Mutations in a minibinder against the superoxide dismutase of Organic Lake phycodnavirus 1

Target sequence: MSSAIAVFGEKRIKGVVRFTEKNDGKIRINVKLFGLKKNGEHGFHIHEYGDMSDKCESMCLHFNPYNKKHGCPGKKQRHVGDLGNIITDENGNANYEFEDDVIKLHGKNNIIGRGLIIHRDRDDCGEGDNEQSKITGNAGKRIACAVIGYAKPE

Starting binder sequence: DEDEDEEYRESLYGFMQALIEFDDLRDILYVLQLFDDDELDDFFEVIAENFEKMSPEQRRRLARKLREIFRESPRLRRRFLRARRRFRRRRR

Folding the sequences together gives this model.
């Protein structure tokens, strides 16, 4: 059973995001993140490249192999890499799971080797009043990033 | 920057609360390995500062979790004890 992992080791923001292929082909995304905004939301996206040569900036744009507009899970328009928002508790922590049926660990939608970025601001899911909404979701600054790699067997 | 230091210390407090609330020891240990030595010292100092201020139930939960962590990592145990001794000396 294939799985992937992204490890965040910033000074303030730390944690682990695990991606596990389920028997039905969906990907389970397990989030354990710390040091984020209290009672908040953070844009959460897979970017084209796991290239950290210029920190988070070298990861470039949202992973978008089908040339669609920005959105969120459940929208007709979304980038493959558009995973919505991280939701934090009163302590700035996120500990939960969700599923996605668009990302994969193989083929055209393969996320292995790409970048995973946590943004400062909430992703408006393409519903904002400006052009940037259809590109980035107005999620703002890249405050933490990690490379998505194969996870070792448990 | 003093605001950044406050946000950093708040994040350490938040992680302390996560130790109390989260059951998954594997991921907790993995995250603790991401801390450098200075960050570990700071984190364990935050624990020491808050331990006596916690409710009896919170103290019991945290102590149980720390015991589990230290069983798996004698190195983390040693750093915790050093940090606790430093905190106690400063209070005197």
């Amino acid at each position: 059973m294939s799985s992937a992992i992204a490890v965040f080791g910033e000074k303030r923001i730390k944690g682990v995001v695990r991606f596990t292929e389920k028997n039905d082909g969906k990907i389970r995304i397990n989030v354990k993140l710390f040091g984020l905004k209290k009672n908040g939301e953070h844009g959460f996206h897979i970017h084209e490249y796991g290239d950290m040569s210029d920190k988070c900036e070298s990861m470039c744009l949202h992973f978008n192999p089908y040339n669609k507009k920005h959105g969120c899970p459940g929208k007709k328009q979304r980038h493959v890499g558009d995973l919505g928002n991280i939701i934090t508790d009163e302590n700035g922590n996120a500990n939960y799971e969700f599923e996605d049926d668009v990302i994969k660990l193989h083929g055209k939608n393969n996320i292995i080797g790409r970048g995973l970025i946590i943004h400062r601001d909430r992703d408006d899911c393409g519903e904002g009043d400006n052009e940037q909404s259809k590109i980035t979701g107005n999620a703002g600054k890249r405050i933490a990033c990690a490379v998505i790699g194969y996870a070792k067997p448990e | 920057d003093e605001d950044e230091d406050e946000e950093y210390r708040e994040s350490l407090y938040g992680f302390m609360q996560a130790l109390i609330e989260f059951d998954d020891l594997r991921d907790i240990l993995y995250v603790l390995q991401l801390f450098d030595d200075d960050e570990l010292d700071d984190f364990f100092e935050v624990i020491a500062e808050n331990f006596e201020k916690m409710s009896p139930e919170q103290r019991r939960r945290l102590a149980r979790k720390l015991r589990e962590i230290f069983r798996e990592s004698p190195r983390l145990r040693r750093r915790f004890l050093r940090a606790r001794r430093r905190f106690r000396r400063r209070r005197r």

All structures and binding effects described here are computed, not measured, and may be mistaken.

The mutant F22E+F35Y is predicted to be harmless. At the end of the binder's first helix, residue 22 trades aromatic contact with target Phe34 and Asn95 for a hydrogen bond to Asn95, which may compensate. In a binder loop, Tyr35 rests against target Lys14 as the phenylalanine did. Neither mutation is kept.

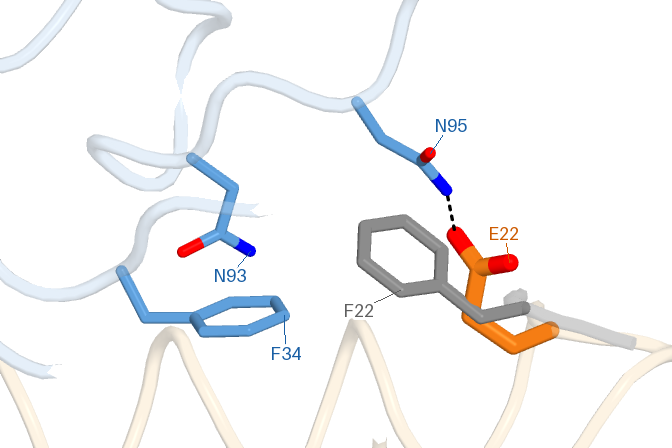
F22E beside target Phe34, Asn93 and Asn95, with the old side chain gray, the new one orange and target residues blue. Throughout, dashed lines are the polar contacts of just the one model drawn; the text counts only contacts that most of the models share.

S11N+R26L is predicted to diminish binding sharply and is dropped. In helix 1, Asn11 leaves target Arg12 to hydrogen-bond with the backbone of Gly35, and nearby binder Glu7 loses its salt bridge to Arg12. The larger side chain may disturb how the helix sits. In helix 2, Leu26 gives up the arginine's salt bridge to target Glu154, though it also removes a positive charge near Arg18.

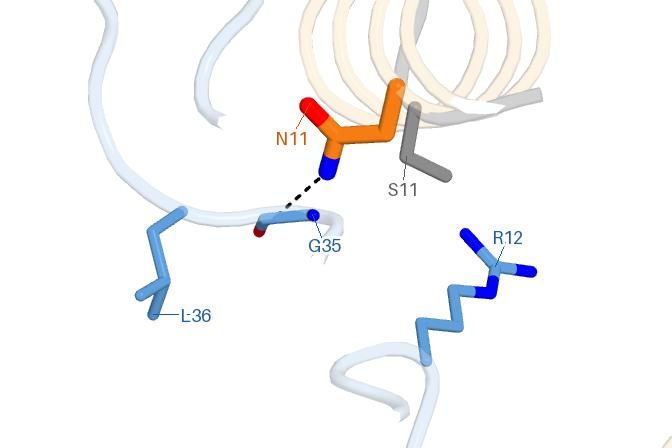
S11N with target Arg12, Gly35 and Leu36.

Q17M+D36K is a better predicted binder and becomes the working design. Met17 in helix 1 lies against target Asn91, as the glutamine did, while loop residue 36 holds no lasting contact in either form. Binder Phe22 additionally reaches target Asn93, but these small differences do not clearly explain the gain.

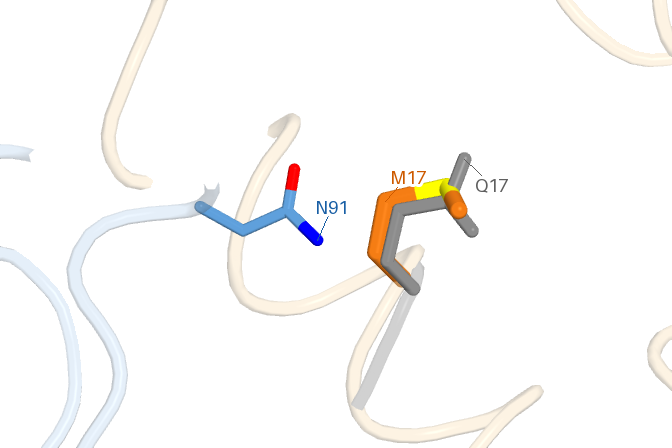
Q17M next to target Asn91.

S11A+R26K+Y30E+A83G is predicted to boost binding, and all four mutations carry forward. In helix 2, Glu30 gives up the tyrosine's contacts with target Ile5 and Val7, stays against Val16, and takes over from binder Asp27 in pairing with Arg18. Lys26 loses the bridge to target Glu154 but no longer crowds Arg18 with a like charge. Better charge matching around Arg18 is a plausible cause, though no mutation is isolated. Ala11 preserves the serine's contacts with target Arg12 and Gly35, and Gly83 in helix 5 is off the interface.

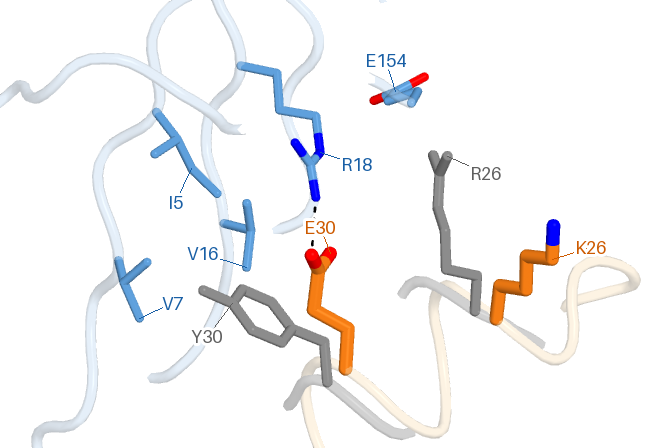
Y30E and R26K with target Ile5, Val7, Val16, Arg18 and Glu154.

With F15M+E21D+E30D+E39T, the result is a much poorer predicted binder, which is discarded. Asp30, one carbon shorter than glutamate, reaches neither Val16 nor Arg18 on the target. Thr39 in helix 3 still touches target Lys14 but forfeits the salt bridge, along with contact to Lys11. The two lost charge pairs are likely contributors. In helix 1, Met15 stays on target Phe34, and Asp21 grazes Asn91 instead of sitting near the like-charged Asp89.

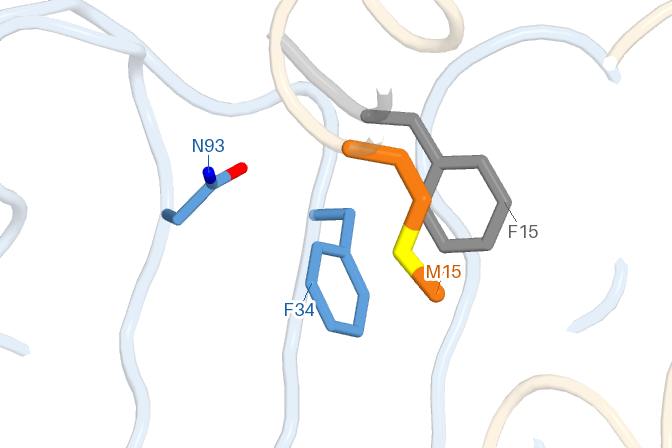
F15M near target Phe34 and Asn93.

Y8D+V31W is predicted to be very harmful, so the working design stands. Asp8 in helix 1 swaps the tyrosine's contact with target Lys11 for a salt bridge to Arg12. Trp31 in helix 2 adds target Lys32 to the valine's contact with Phe34, but binder Leu34 comes away from target Val7. The bulky ring may be pushing the helix off the target's strands.

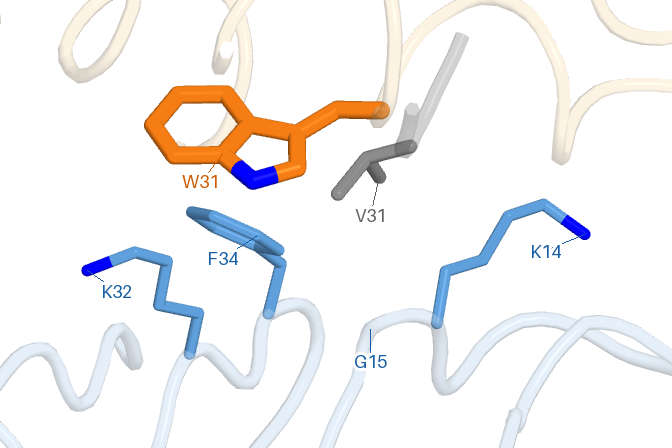
V31W among target Lys14, Gly15, Lys32 and Phe34.

F22Q+D23L+L34I is predicted to be helpful and becomes the new working design. Gln22 leaves target Phe34 and hydrogen-bonds to Asp89 and Asn95, while Leu23, replacing a loop aspartate that had no stable partner, moves onto Phe34. The arrangement looks well matched, with an amide facing polar groups and a hydrocarbon covering the ring. Ile34 in helix 2 keeps target Val7 and Gly15 but loses a backbone hydrogen bond to Lys14, and binder Lys26 now pairs with target Glu154. The gain belongs to the three mutations as a set.

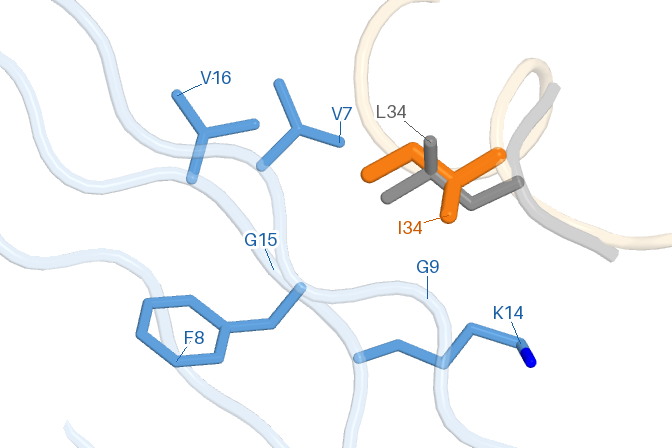
L34I with target Val7, Gly9, Lys14, Gly15 and Val16.

E10Q+Q22T+L23Q+E30M is predicted to diminish binding and is not adopted. Thr22 seems too short for the hydrogen bonds to target Asp89 and Asn95, and polar Gln23 abandons Phe34. Met30 still covers target Val16 but has no charge to offer Arg18. Residue 10 in helix 1 only brushes target Lys38 either way.

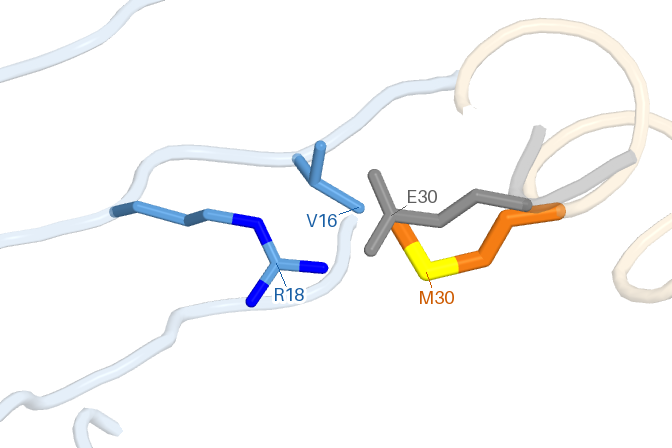
E30M beside target Val16 and Arg18.

The mutant F15M+L23M is a poorer predicted binder and is also set aside. Both methionines still touch target Phe34, but binder Gln22 loses its hydrogen bond to target Asn95. Flexible chains may fit around the ring less firmly than phenylalanine and leucine, so hydrophobicity alone is probably not enough.

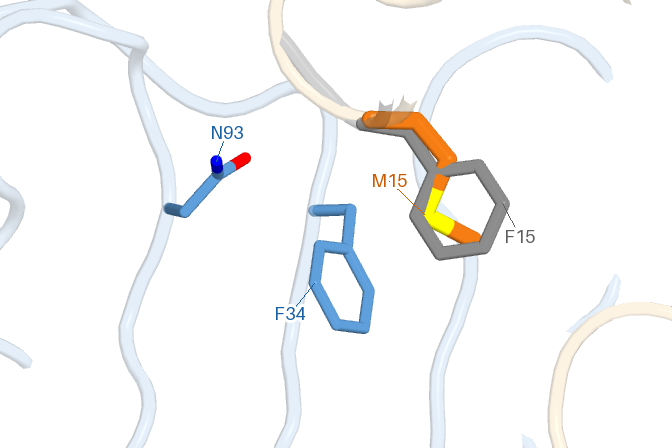
F15M alongside target Phe34 and Asn93.

Q22D+L23D+E30Y+G83A, which returns three positions to their starting residues, is predicted to be harmful and is rejected. The shorter Asp22 merely skims target Lys32 and Asn95, and both Asp23 and binder Val31 come off target Phe34. Tyr30 touches target Val7 and Val16 but cannot form a salt bridge with Arg18, which pairs again with binder Asp27 and has Lys26 close by. Ala83 remains away from the target. Losing the hydrogen bonds and the cover over Phe34 could account for much of the decline.

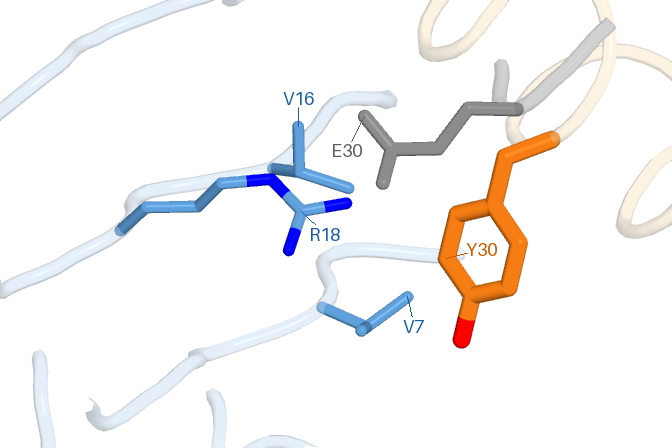
E30Y with target Val7, Val16 and Arg18.

E21N+F87Y leaves predicted binding essentially unchanged and is not retained. Neither residue 21 in helix 1 nor residue 87 in helix 5 engages the target consistently, before or after mutation.

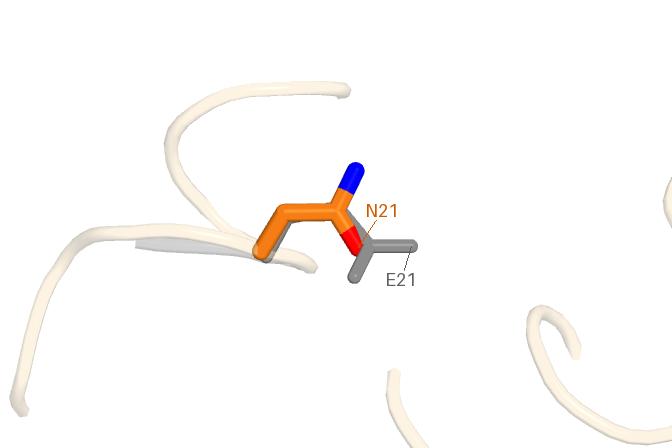
E21N, with no target residue near enough to draw.

M17S+K26V+I34K+E39L is predicted to diminish binding severely and goes no further. The complex cannot be modelled reliably, so only the former contacts offer clues. Val26 and Leu39 remove the charges that paired with target Glu154 and Lys14, and Ser17 shortens the side chain that met Asn91. Lys34 would put a positive charge where isoleucine lay on target Val7 and Gly15, probably a poor match.

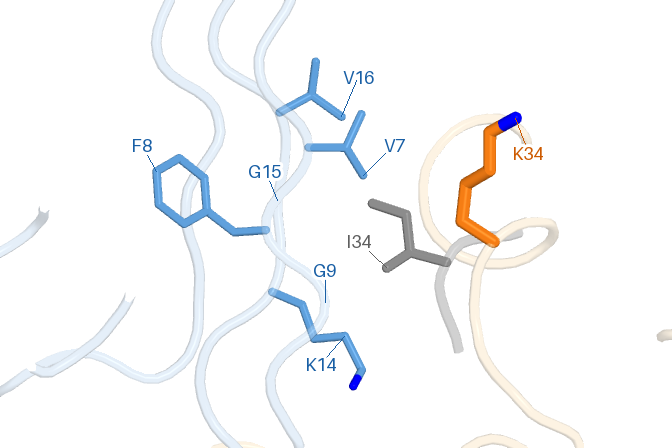
I34K laid onto the working design's pose, near target Val7, Gly9, Lys14, Gly15 and Val16.

For Y8D+K26A+E39Q, the outcome is a poorer predicted binder, and the working design is unchanged. Asp8 again exchanges target Lys11 for a salt bridge to Arg12. Ala26 cannot reach target Glu154, and Gln39 reduces the salt bridge with Lys14 to a hydrogen bond. The new charge pair apparently fails to repay these losses.

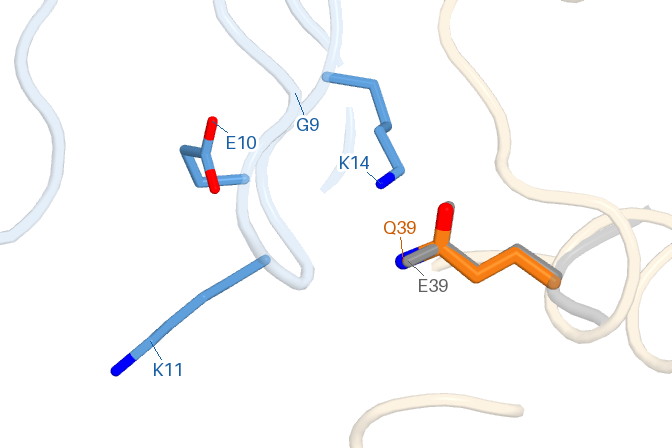
E39Q with target Gly9, Glu10, Lys11 and Lys14.

Y8K+E10Q+A18L+L23F is predicted to be strongly harmful and is discarded. Lys8 leaves target Lys11 and hardly meets the like-charged Arg12, while Gln10 loses a faint contact with Lys38. Leu18 in helix 1 and Phe23 both add bulk at target Phe34, with Phe23 spreading onto Lys32 and Asn95. Binder Gln22 loses both hydrogen bonds, which suggests crowding.

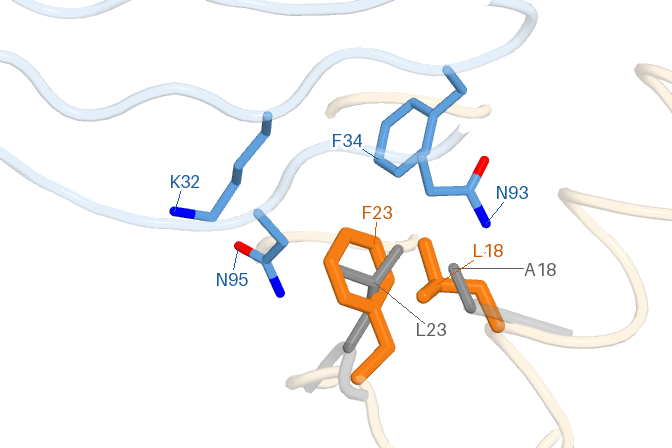
L23F and A18L around target Lys32, Phe34, Asn93 and Asn95.

E6R+L19M is predicted to be harmless but brings no gain, so it is not kept. Both positions are in helix 1, and neither has a persistent partner on the target in either form.

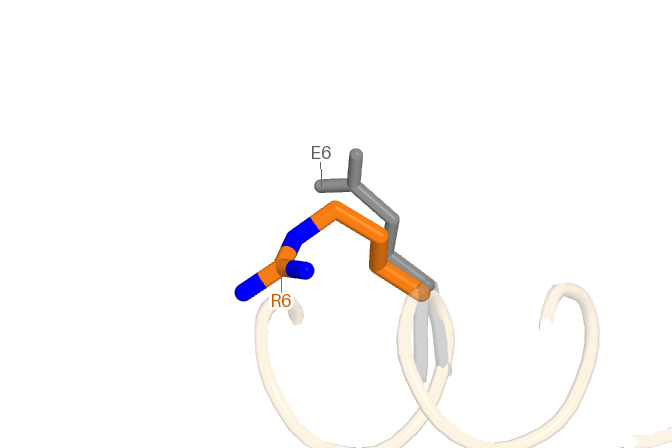
E6R, with no target residue within drawing range.

The best design overall carries S11A+Q17M+F22Q+D23L+R26K+Y30E+L34I+D36K+A83G. It is a far better predicted binder than the starting design, and its interface is modelled with confidence.

Final binder sequence: DEDEDEEYREALYGFMMALIEQLDLKDILEVLQIFKDDELDDFFEVIAENFEKMSPEQRRRLARKLREIFRESPRLRRRFLRGRRRFRRRRR

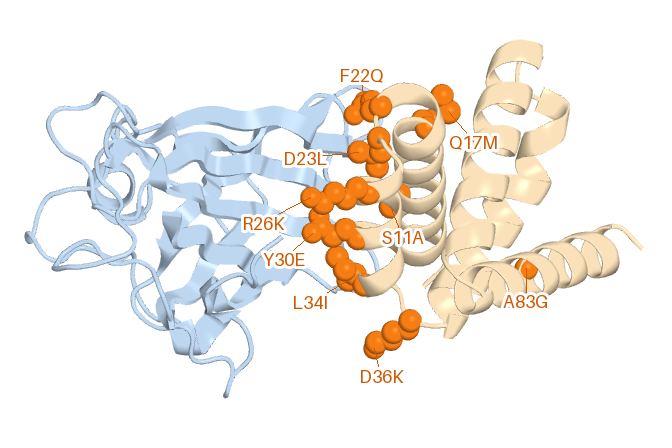
The whole final complex, with the target pale blue, the binder pale orange and side chains that differ from the start as orange spheres.

The predictions favor a closely fitted nonpolar cluster around target Phe34, made by binder Phe15, Ala18, Leu23 and Val31, with Ile34 covering target Val7 and Gly15. Beside it, they favor a polar side chain at binder position 22 long enough to hydrogen-bond to target Asn95, best seen with glutamine, which also reaches Asp89. Along helix 1, Tyr8, a small Ala11 and Met17 meet target Lys11, Arg12 and Asn91, while the Gly14 backbone bonds to Asn93. Complementary charges complete the interface: binder Asp27, Glu30 and Glu39 pair with target Lys32, Arg18 and Lys14, and binder Lys26 with target Glu154.

Because every mutant combines mutations, the cautions apply to single positions only by inference. The predictions disfavor extra bulk at binder positions 11, 18, 23 and 31, methionine at 15, short side chains at 22, polar ones at 23, and charge at 8 or 34. They also argue against shortening Glu30 or removing the charge at 26, 30 or 39.